Student: The target is an ATP-dependent RNA helicase HrpB C-terminal domain-containing protein from Actinomycetes: MDELAPERVEVPSGSRVKVDYTNPDQPVLAVKVQEIFGWNQTPTLAGVGLLLHLLSPAQRPVAVTADLASFWQTGWSQVRADLRGRYPKHAWPEDPTTVAAHRGTHRNAQR

The starting design is a 78-residue minibinder: MIIKLGENYFVILMPYKDLKGNKRISMFLYRKTDDEYEPYDYSGSKLIERAGEWLRERYPELEKDLDKVVRILERLRQ

Backbone model:
């Protein structure tokens, strides 16, 4: 029954990302960080909070958080500093909560 | 943590603690094709003591390469 434990979650980029329920007490959403720009809080599913596995554009894990707001405030600057040189065609905003999500490179700006 | 598995794979280990304080790990596998590695497999969130079991069951052909990963997983349990 997907209503209580949905198979997928739609993220701000429009992607539908599969939820990992291997640990039912703390489901995991593994998603590229650029696809969730605009989120300012970790979503809940059926009253249960998600653990986020944040991925680079190459789908490599870069952070784990259950508190997205705290991660944006205290963890994001280090991730941004570490990765923006490797992925210069992707957006790396100082405040991701105010920026549109995307799936690929920063194609909307074409810079 | 990135660990090579034979000539054609590597795995990234992502350990963390769940809400109950249990040590868990997510494992991301990448497979070499032509001239680059691409995402290939994802273990889901495993208890660390069960992570080696998943690898051996799913990748039995890599048995000897997995010994290194299993030793790392045992260290992470401590």

What does the site look like?

Tutor: The target's strands present H53 among nonpolar residues such as A30, L51, L55 and V64. Its loops supply D20, N23, D25 and Q26 in one stretch, and Q59, R60 and P61 in another. The binder meets them mainly with its own strands. All structures and shifts in binding here are computed, not measured.

Student: What should I expect from the binder swaps F10R, I12M, Y16F and D18V in the first round?

Tutor: Expect much weaker binding, with no reliable placement on the target. Originally, binder F10 and I12 lie against target R60, Y16 against target L51, H53 and V64, and D18 hydrogen-bonds to target N23. An arginine near R60 may be repelled, but no swap can be blamed alone.

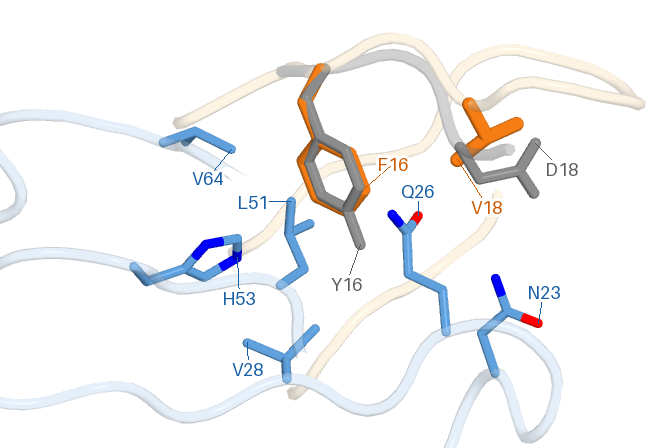
Y16F and D18V laid onto the earlier pose near target N23, L51, H53 and V64, with old side chains gray, new ones orange and target residues blue. Dashes in these pictures mark polar contacts in a single prediction; only those that persist from model to model count as bonds in the text.

Student: Do Y30F and Y42Q improve or worsen binding?

Tutor: They worsen predicted binding sharply. Binder Y30 hydrogen-bonds to the backbone of target Q59, and binder Y42 to target D20. The variant's pose is uncertain, but phenylalanine lacks the hydroxyl and glutamine is shorter than tyrosine, so both bonds may suffer.

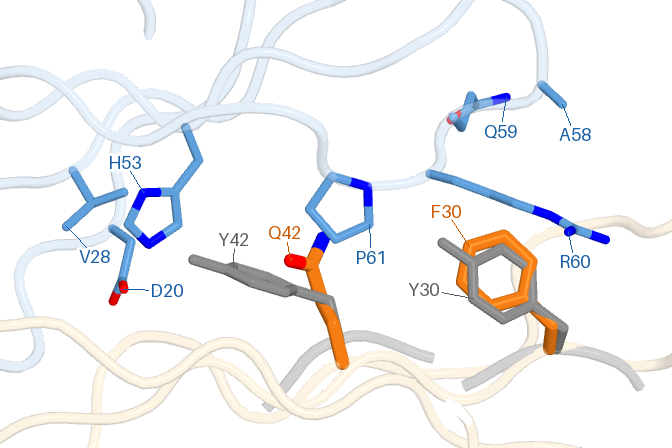
Y30F and Y42Q laid onto the earlier pose, with target D20, Q59 and R60.

Student: How would binding shift with S26W and S45Y?

Tutor: It is predicted to weaken greatly, leaving no trustworthy pose. Binder S26 hydrogen-bonds to target H53, and binder S45 uses its backbone to bond to target D20. Large rings may not fit where these serines sit.

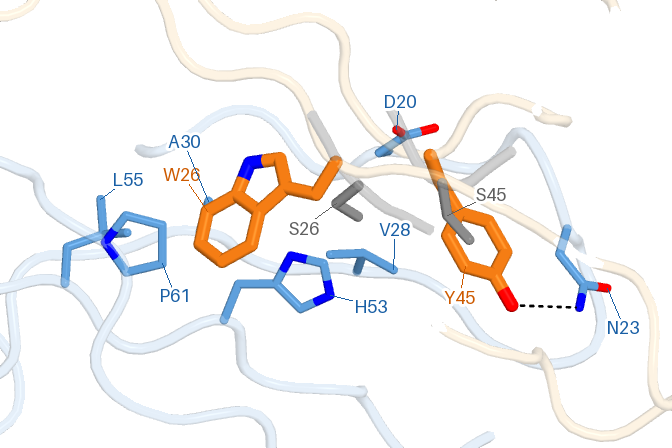
S26W and S45Y with target D20, N23 and H53.

Student: Compared with the starting design, does Y42G improve binding?

Tutor: No, predicted binding declines steeply, and the pose is unresolved. This lone swap removes the strand 4 side chain that both rests against and hydrogen-bonds to target D20. Glycine may also loosen the strand.

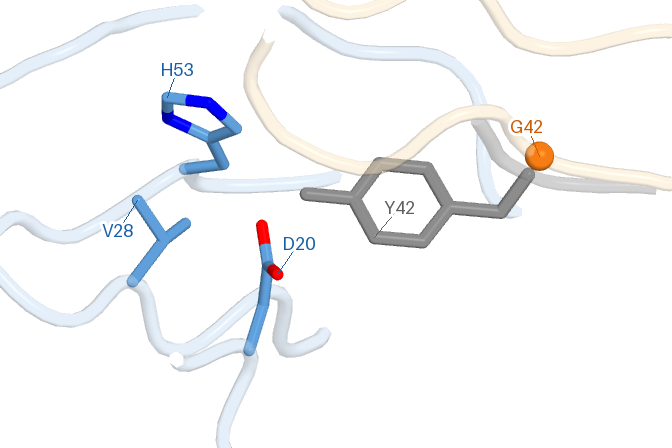
Y42G laid onto the earlier pose, with target D20, V28 and H53.

Student: Does F10M reduce affinity?

Tutor: No, it raises predicted affinity, and this variant becomes the current lead. On binder strand 2, phenylalanine presses against target R60, whereas methionine only grazes it. A flexible chain may be easier to accommodate, though the contacts do not explain the gain.

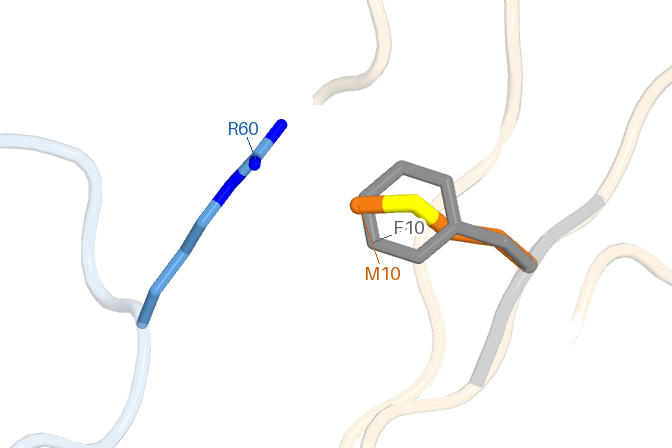
F10M beside target R60.

Student: What would you expect from adding I12S, L19K, D41A and G44A?

Tutor: Expect far weaker binding, without a dependable pose. In the current lead, binder I12 touches target R60 and P61, and binder L19 touches target Q26. Binder G44 skims target D20 and T22, while binder D41 has no steady partner. The effects cannot be separated.

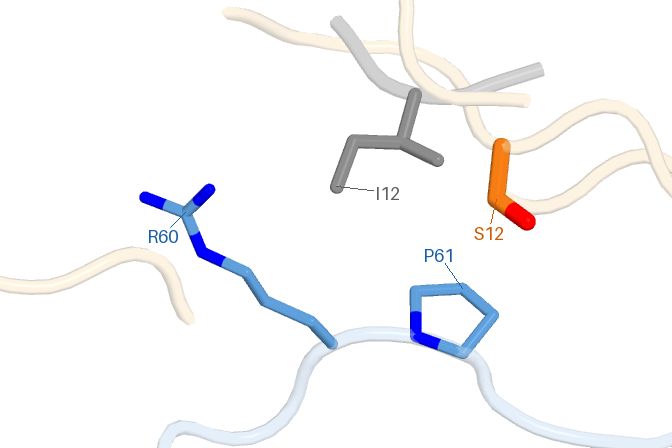
I12S with target R60 and P61.

Student: Do M14L, L19K, Y40F and S43I help or hurt?

Tutor: They hurt badly in the prediction, which finds no convincing arrangement. Binder M14 normally nestles against target H53, P61 and V64, where branched leucine might fit poorly. Binder Y40 and S43 lack steady contacts, but L19K again alters the partner of target Q26, so the cause stays open.

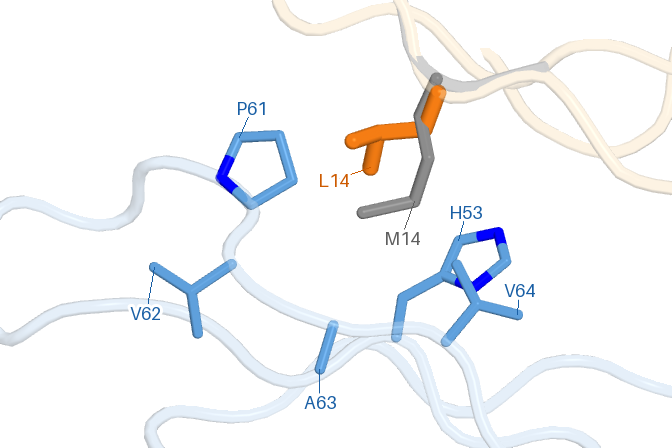
M14L laid onto the earlier pose, with target H53, P61 and V64.

Student: How would binding respond to I12M, D18S, R24Q and F28R?

Tutor: Modelled binding weakens greatly, and placement is uncertain. Binder F28 covers target H53, L55 and P61, a largely nonpolar patch where burying a charge is probably costly. The other swaps alter binder residues next to target R60 and N23, and may contribute.

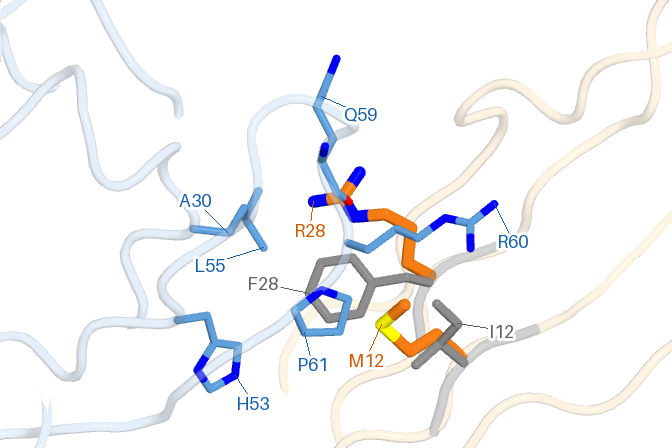
F28R and I12M laid onto the earlier pose, with target H53, L55, R60 and P61.

Student: Against the current lead, does the version with S26A, I48L, P60K and L66A bind better?

Tutor: No, computed binding falls a long way, with no settled pose. Of these binder residues, only S26 steadily contacts the target, and alanine cannot keep its hydrogen bond to H53. The helix and loop swaps could also disturb the binder's fold.

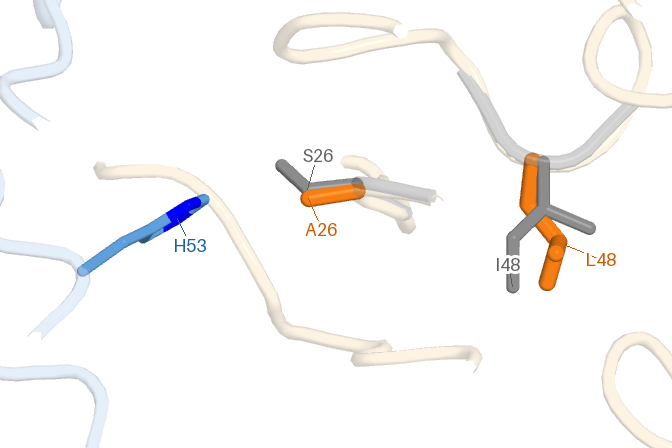
S26A and I48L, with target H53.

Student: Does Y30W lower affinity?

Tutor: Yes, predicted affinity drops heavily. Binder Y30, on strand 3, leans on target R60 while bonding to the backbone of target Q59. No reliable pose emerges with tryptophan, suggesting that an aromatic ring is insufficient without tyrosine's shape and hydroxyl.

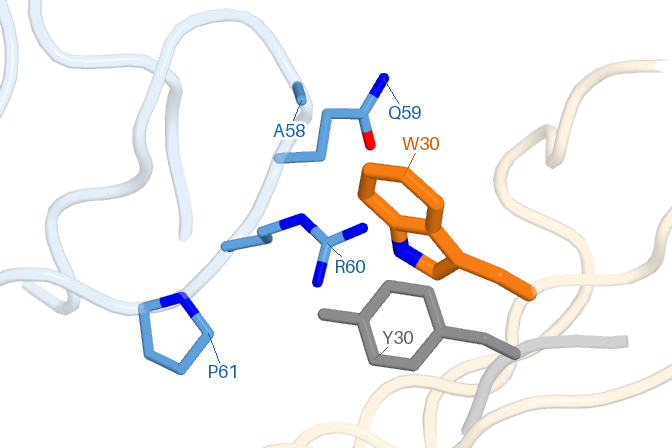
Y30W with target Q59, R60 and P61.

Student: What should I expect from M10E and D67P?

Tutor: Expect stronger binding, so both enter the current lead. Where binder M10 only brushes target R60, E10 forms a salt bridge. Elsewhere, binder M14 gains contact with target A63, F28 with target A30, and S45 adds a hydrogen bond to target D20. Charge pairing plausibly helps, though D67P, in helix 2 without steady target contact, could act indirectly.

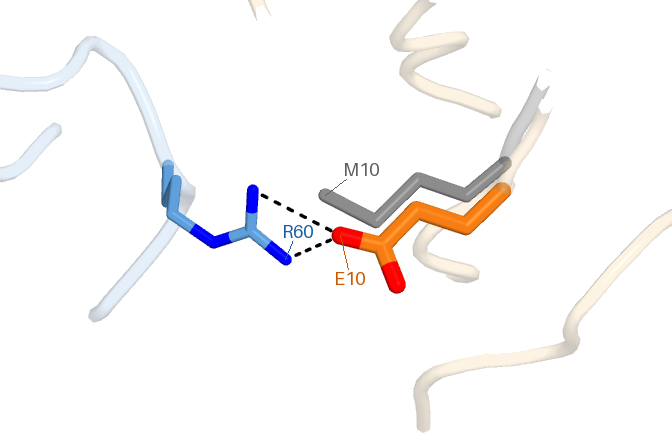
M10E beside target R60.

Student: Can you tell me whether E10N and L19S improve or worsen binding?

Tutor: They worsen predicted binding a great deal, and the pose becomes doubtful. Neutral asparagine cannot preserve the salt bridge to target R60. Binder L19 lies against target Q26 and bonds to it through the backbone; serine could keep that bond but offers less surface.

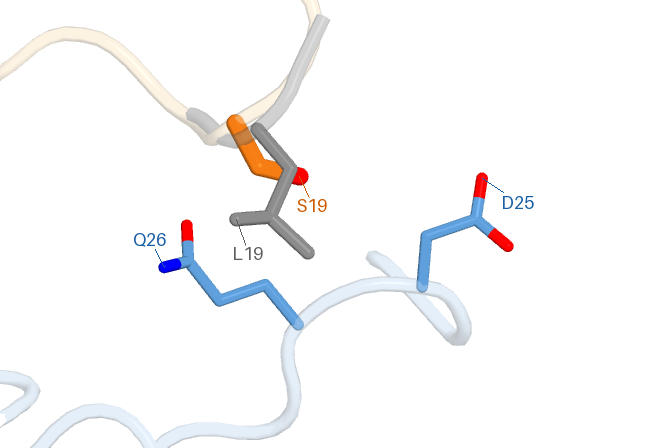
L19S with target D25 and Q26.

Student: How would binding shift with I2R, E10F, L19K and I48L?

Tutor: It is expected to weaken substantially. The bridge to target R60 disappears, and binder R2 brings a like charge close to it, a plausible penalty. Binder K19 keeps the contacts with target Q26 and adds a bond to the backbone of target D25, so lysine is not obviously at fault. Binder L48 has no steady target contact.

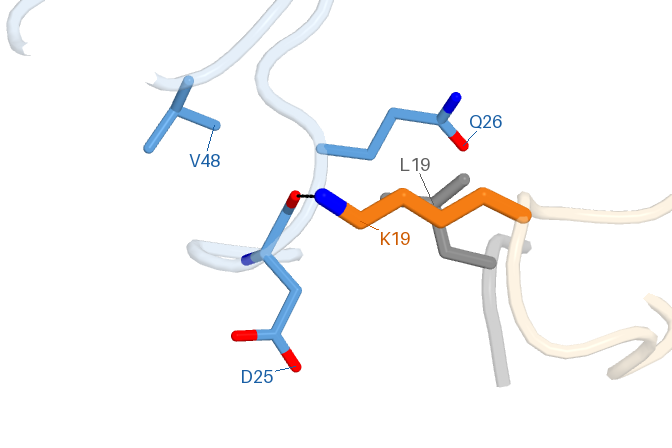
L19K with target D25 and Q26.

Student: Do I12D and T33V improve on the current lead?

Tutor: No, predicted binding is on a par, and neither is kept. Binder D12 still touches target P61 but loses isoleucine's contact with R60, forming no salt bridge. Binder position 33 stays out of the interface. Apparently position 12 need not be hydrophobic in this background.

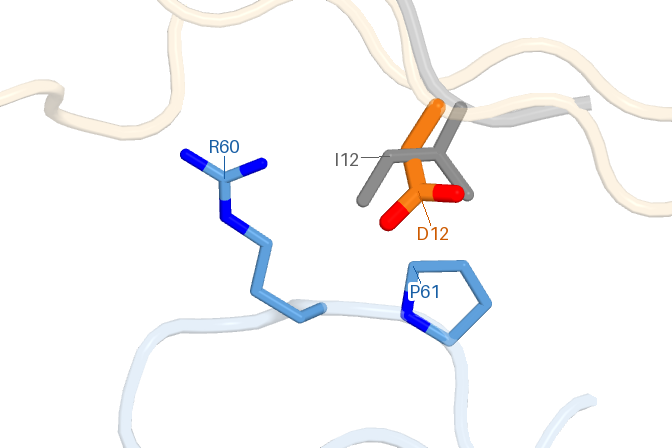
I12D with target R60 and P61.

Student: Do R24S, G44D, S45K and K46N reduce affinity?

Tutor: Yes, computed affinity falls markedly. Binder position 24 loses target N23, and the loop at 44 to 46 lets go of target D20 and T22. The binder shifts, breaking its E10 bridge to target R60 despite new contacts elsewhere. The original residues may help hold its orientation.

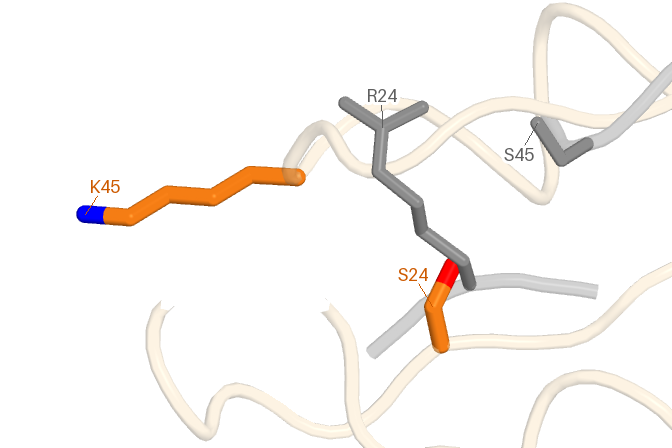
S45K and R24S with the old binder laid onto the new pose, and no target residue near enough to draw.

Student: What would you expect with I2E, E10M, I25A and E63R?

Tutor: Expect stronger binding; all four carry forward into the current lead. Binder position 2, on strand 1, goes from grazing target R60 to forming the salt bridge, while M10 rests against that arginine. Engaging both its charge and its hydrocarbon stem may explain the gain. Binder A25 and R63 have no steady target contact, but could matter indirectly.

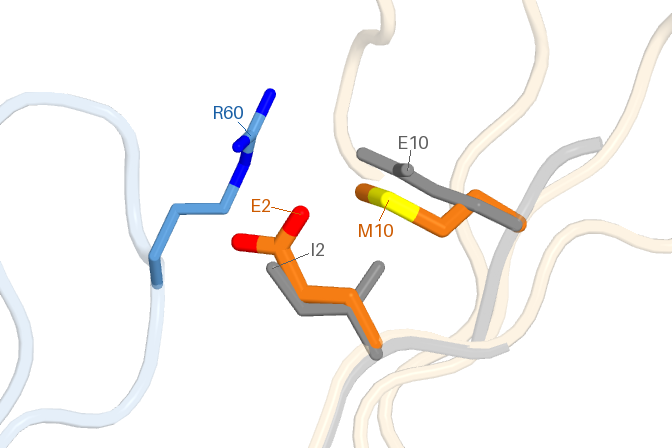
E10M and I2E beside target R60.

Student: Does Y42R improve or worsen binding?

Tutor: It worsens predicted binding severely. Arginine might seem a natural partner for target D20, yet it bonds to target Q59 instead, giving up tyrosine's contacts. Binder L19 also loses its backbone bond to target Q26. Together with the glycine and glutamine variants, this suggests tyrosine's particular fit matters.

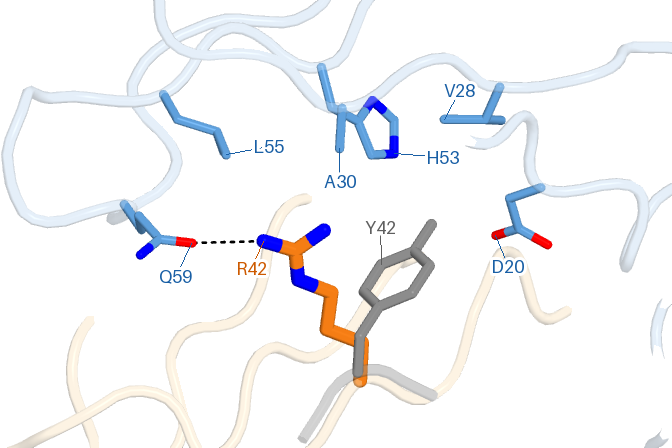
Y42R with target D20, H53 and Q59.

Student: How would binding change with K17L, L19E, R24H and Y30R?

Tutor: It weakens greatly in the model, with no credible pose. Binder K17 has no steady partner, but L19, R24 and Y30 meet target Q26, N23 and Q59, respectively. Glutamate near target D25 and arginine near target R60 could each be repelled.

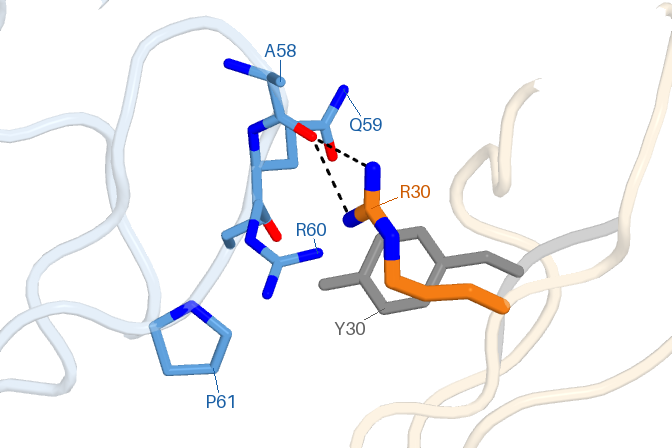
Y30R with target Q59, R60 and P61.

Student: Compared with the current lead, do M10A, L19I, Y30M and D65Y improve binding?

Tutor: No, predicted binding declines. Binder A10 no longer reaches target R60, and M30 only brushes it, losing the bond to target Q59. Binder I19 retains the contacts with target Q26, while binder Y65 makes no steady contact. Losses around R60 probably outweigh gains such as a bond from binder D18 to target N23.

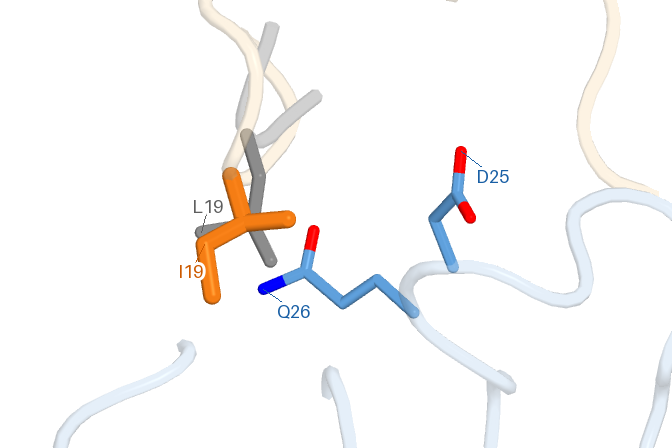
L19I with target D25 and Q26.

Student: Which design ranks best overall?

Tutor: The one from round sixteen: MEIKLGENYMVILMPYKDLKGNKRASMFLYRKTDDEYEPYDYSGSKLIERAGEWLRERYPELRKDLPKVVRILERLRQ

It differs from the start by I2E, F10M, I25A, E63R and D67P. It is predicted to bind far better, with a confidently modelled interface.

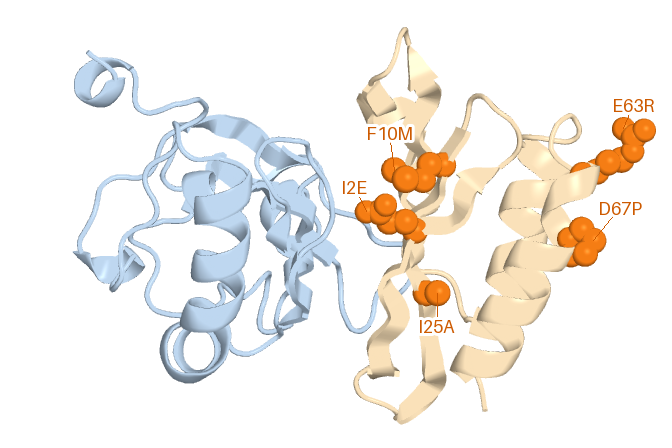
The final complex, with the target pale blue, the binder pale orange and side chains that differ from the start as orange spheres.

Student: What does this target want from a binder?

Tutor: The predictions favor an acidic partner for target R60, best supplied by binder E2 with M10 alongside. They favor hydrophobic and aromatic cover from binder M14, Y16 and F28 over the patch around target H53, P61 and V64, with the binder's small, polar S26 bonding to H53, although swaps at these positions all come in combinations.

The clearest preferences are for binder tyrosines at 30 and 42, which combine close packing with hydrogen bonds to target Q59 and D20. Along the target's polar loop, binder L19 meets Q26, K20 pairs with D25, R24 rests on N23 and S45 bonds to D20. Binder position 12 appears to accept isoleucine or aspartate.

The predictions argue against replacing either of those tyrosines and, less directly, against positive charge near target R60, charge in place of binder F28, and bulky side chains at binder positions 26 and 45.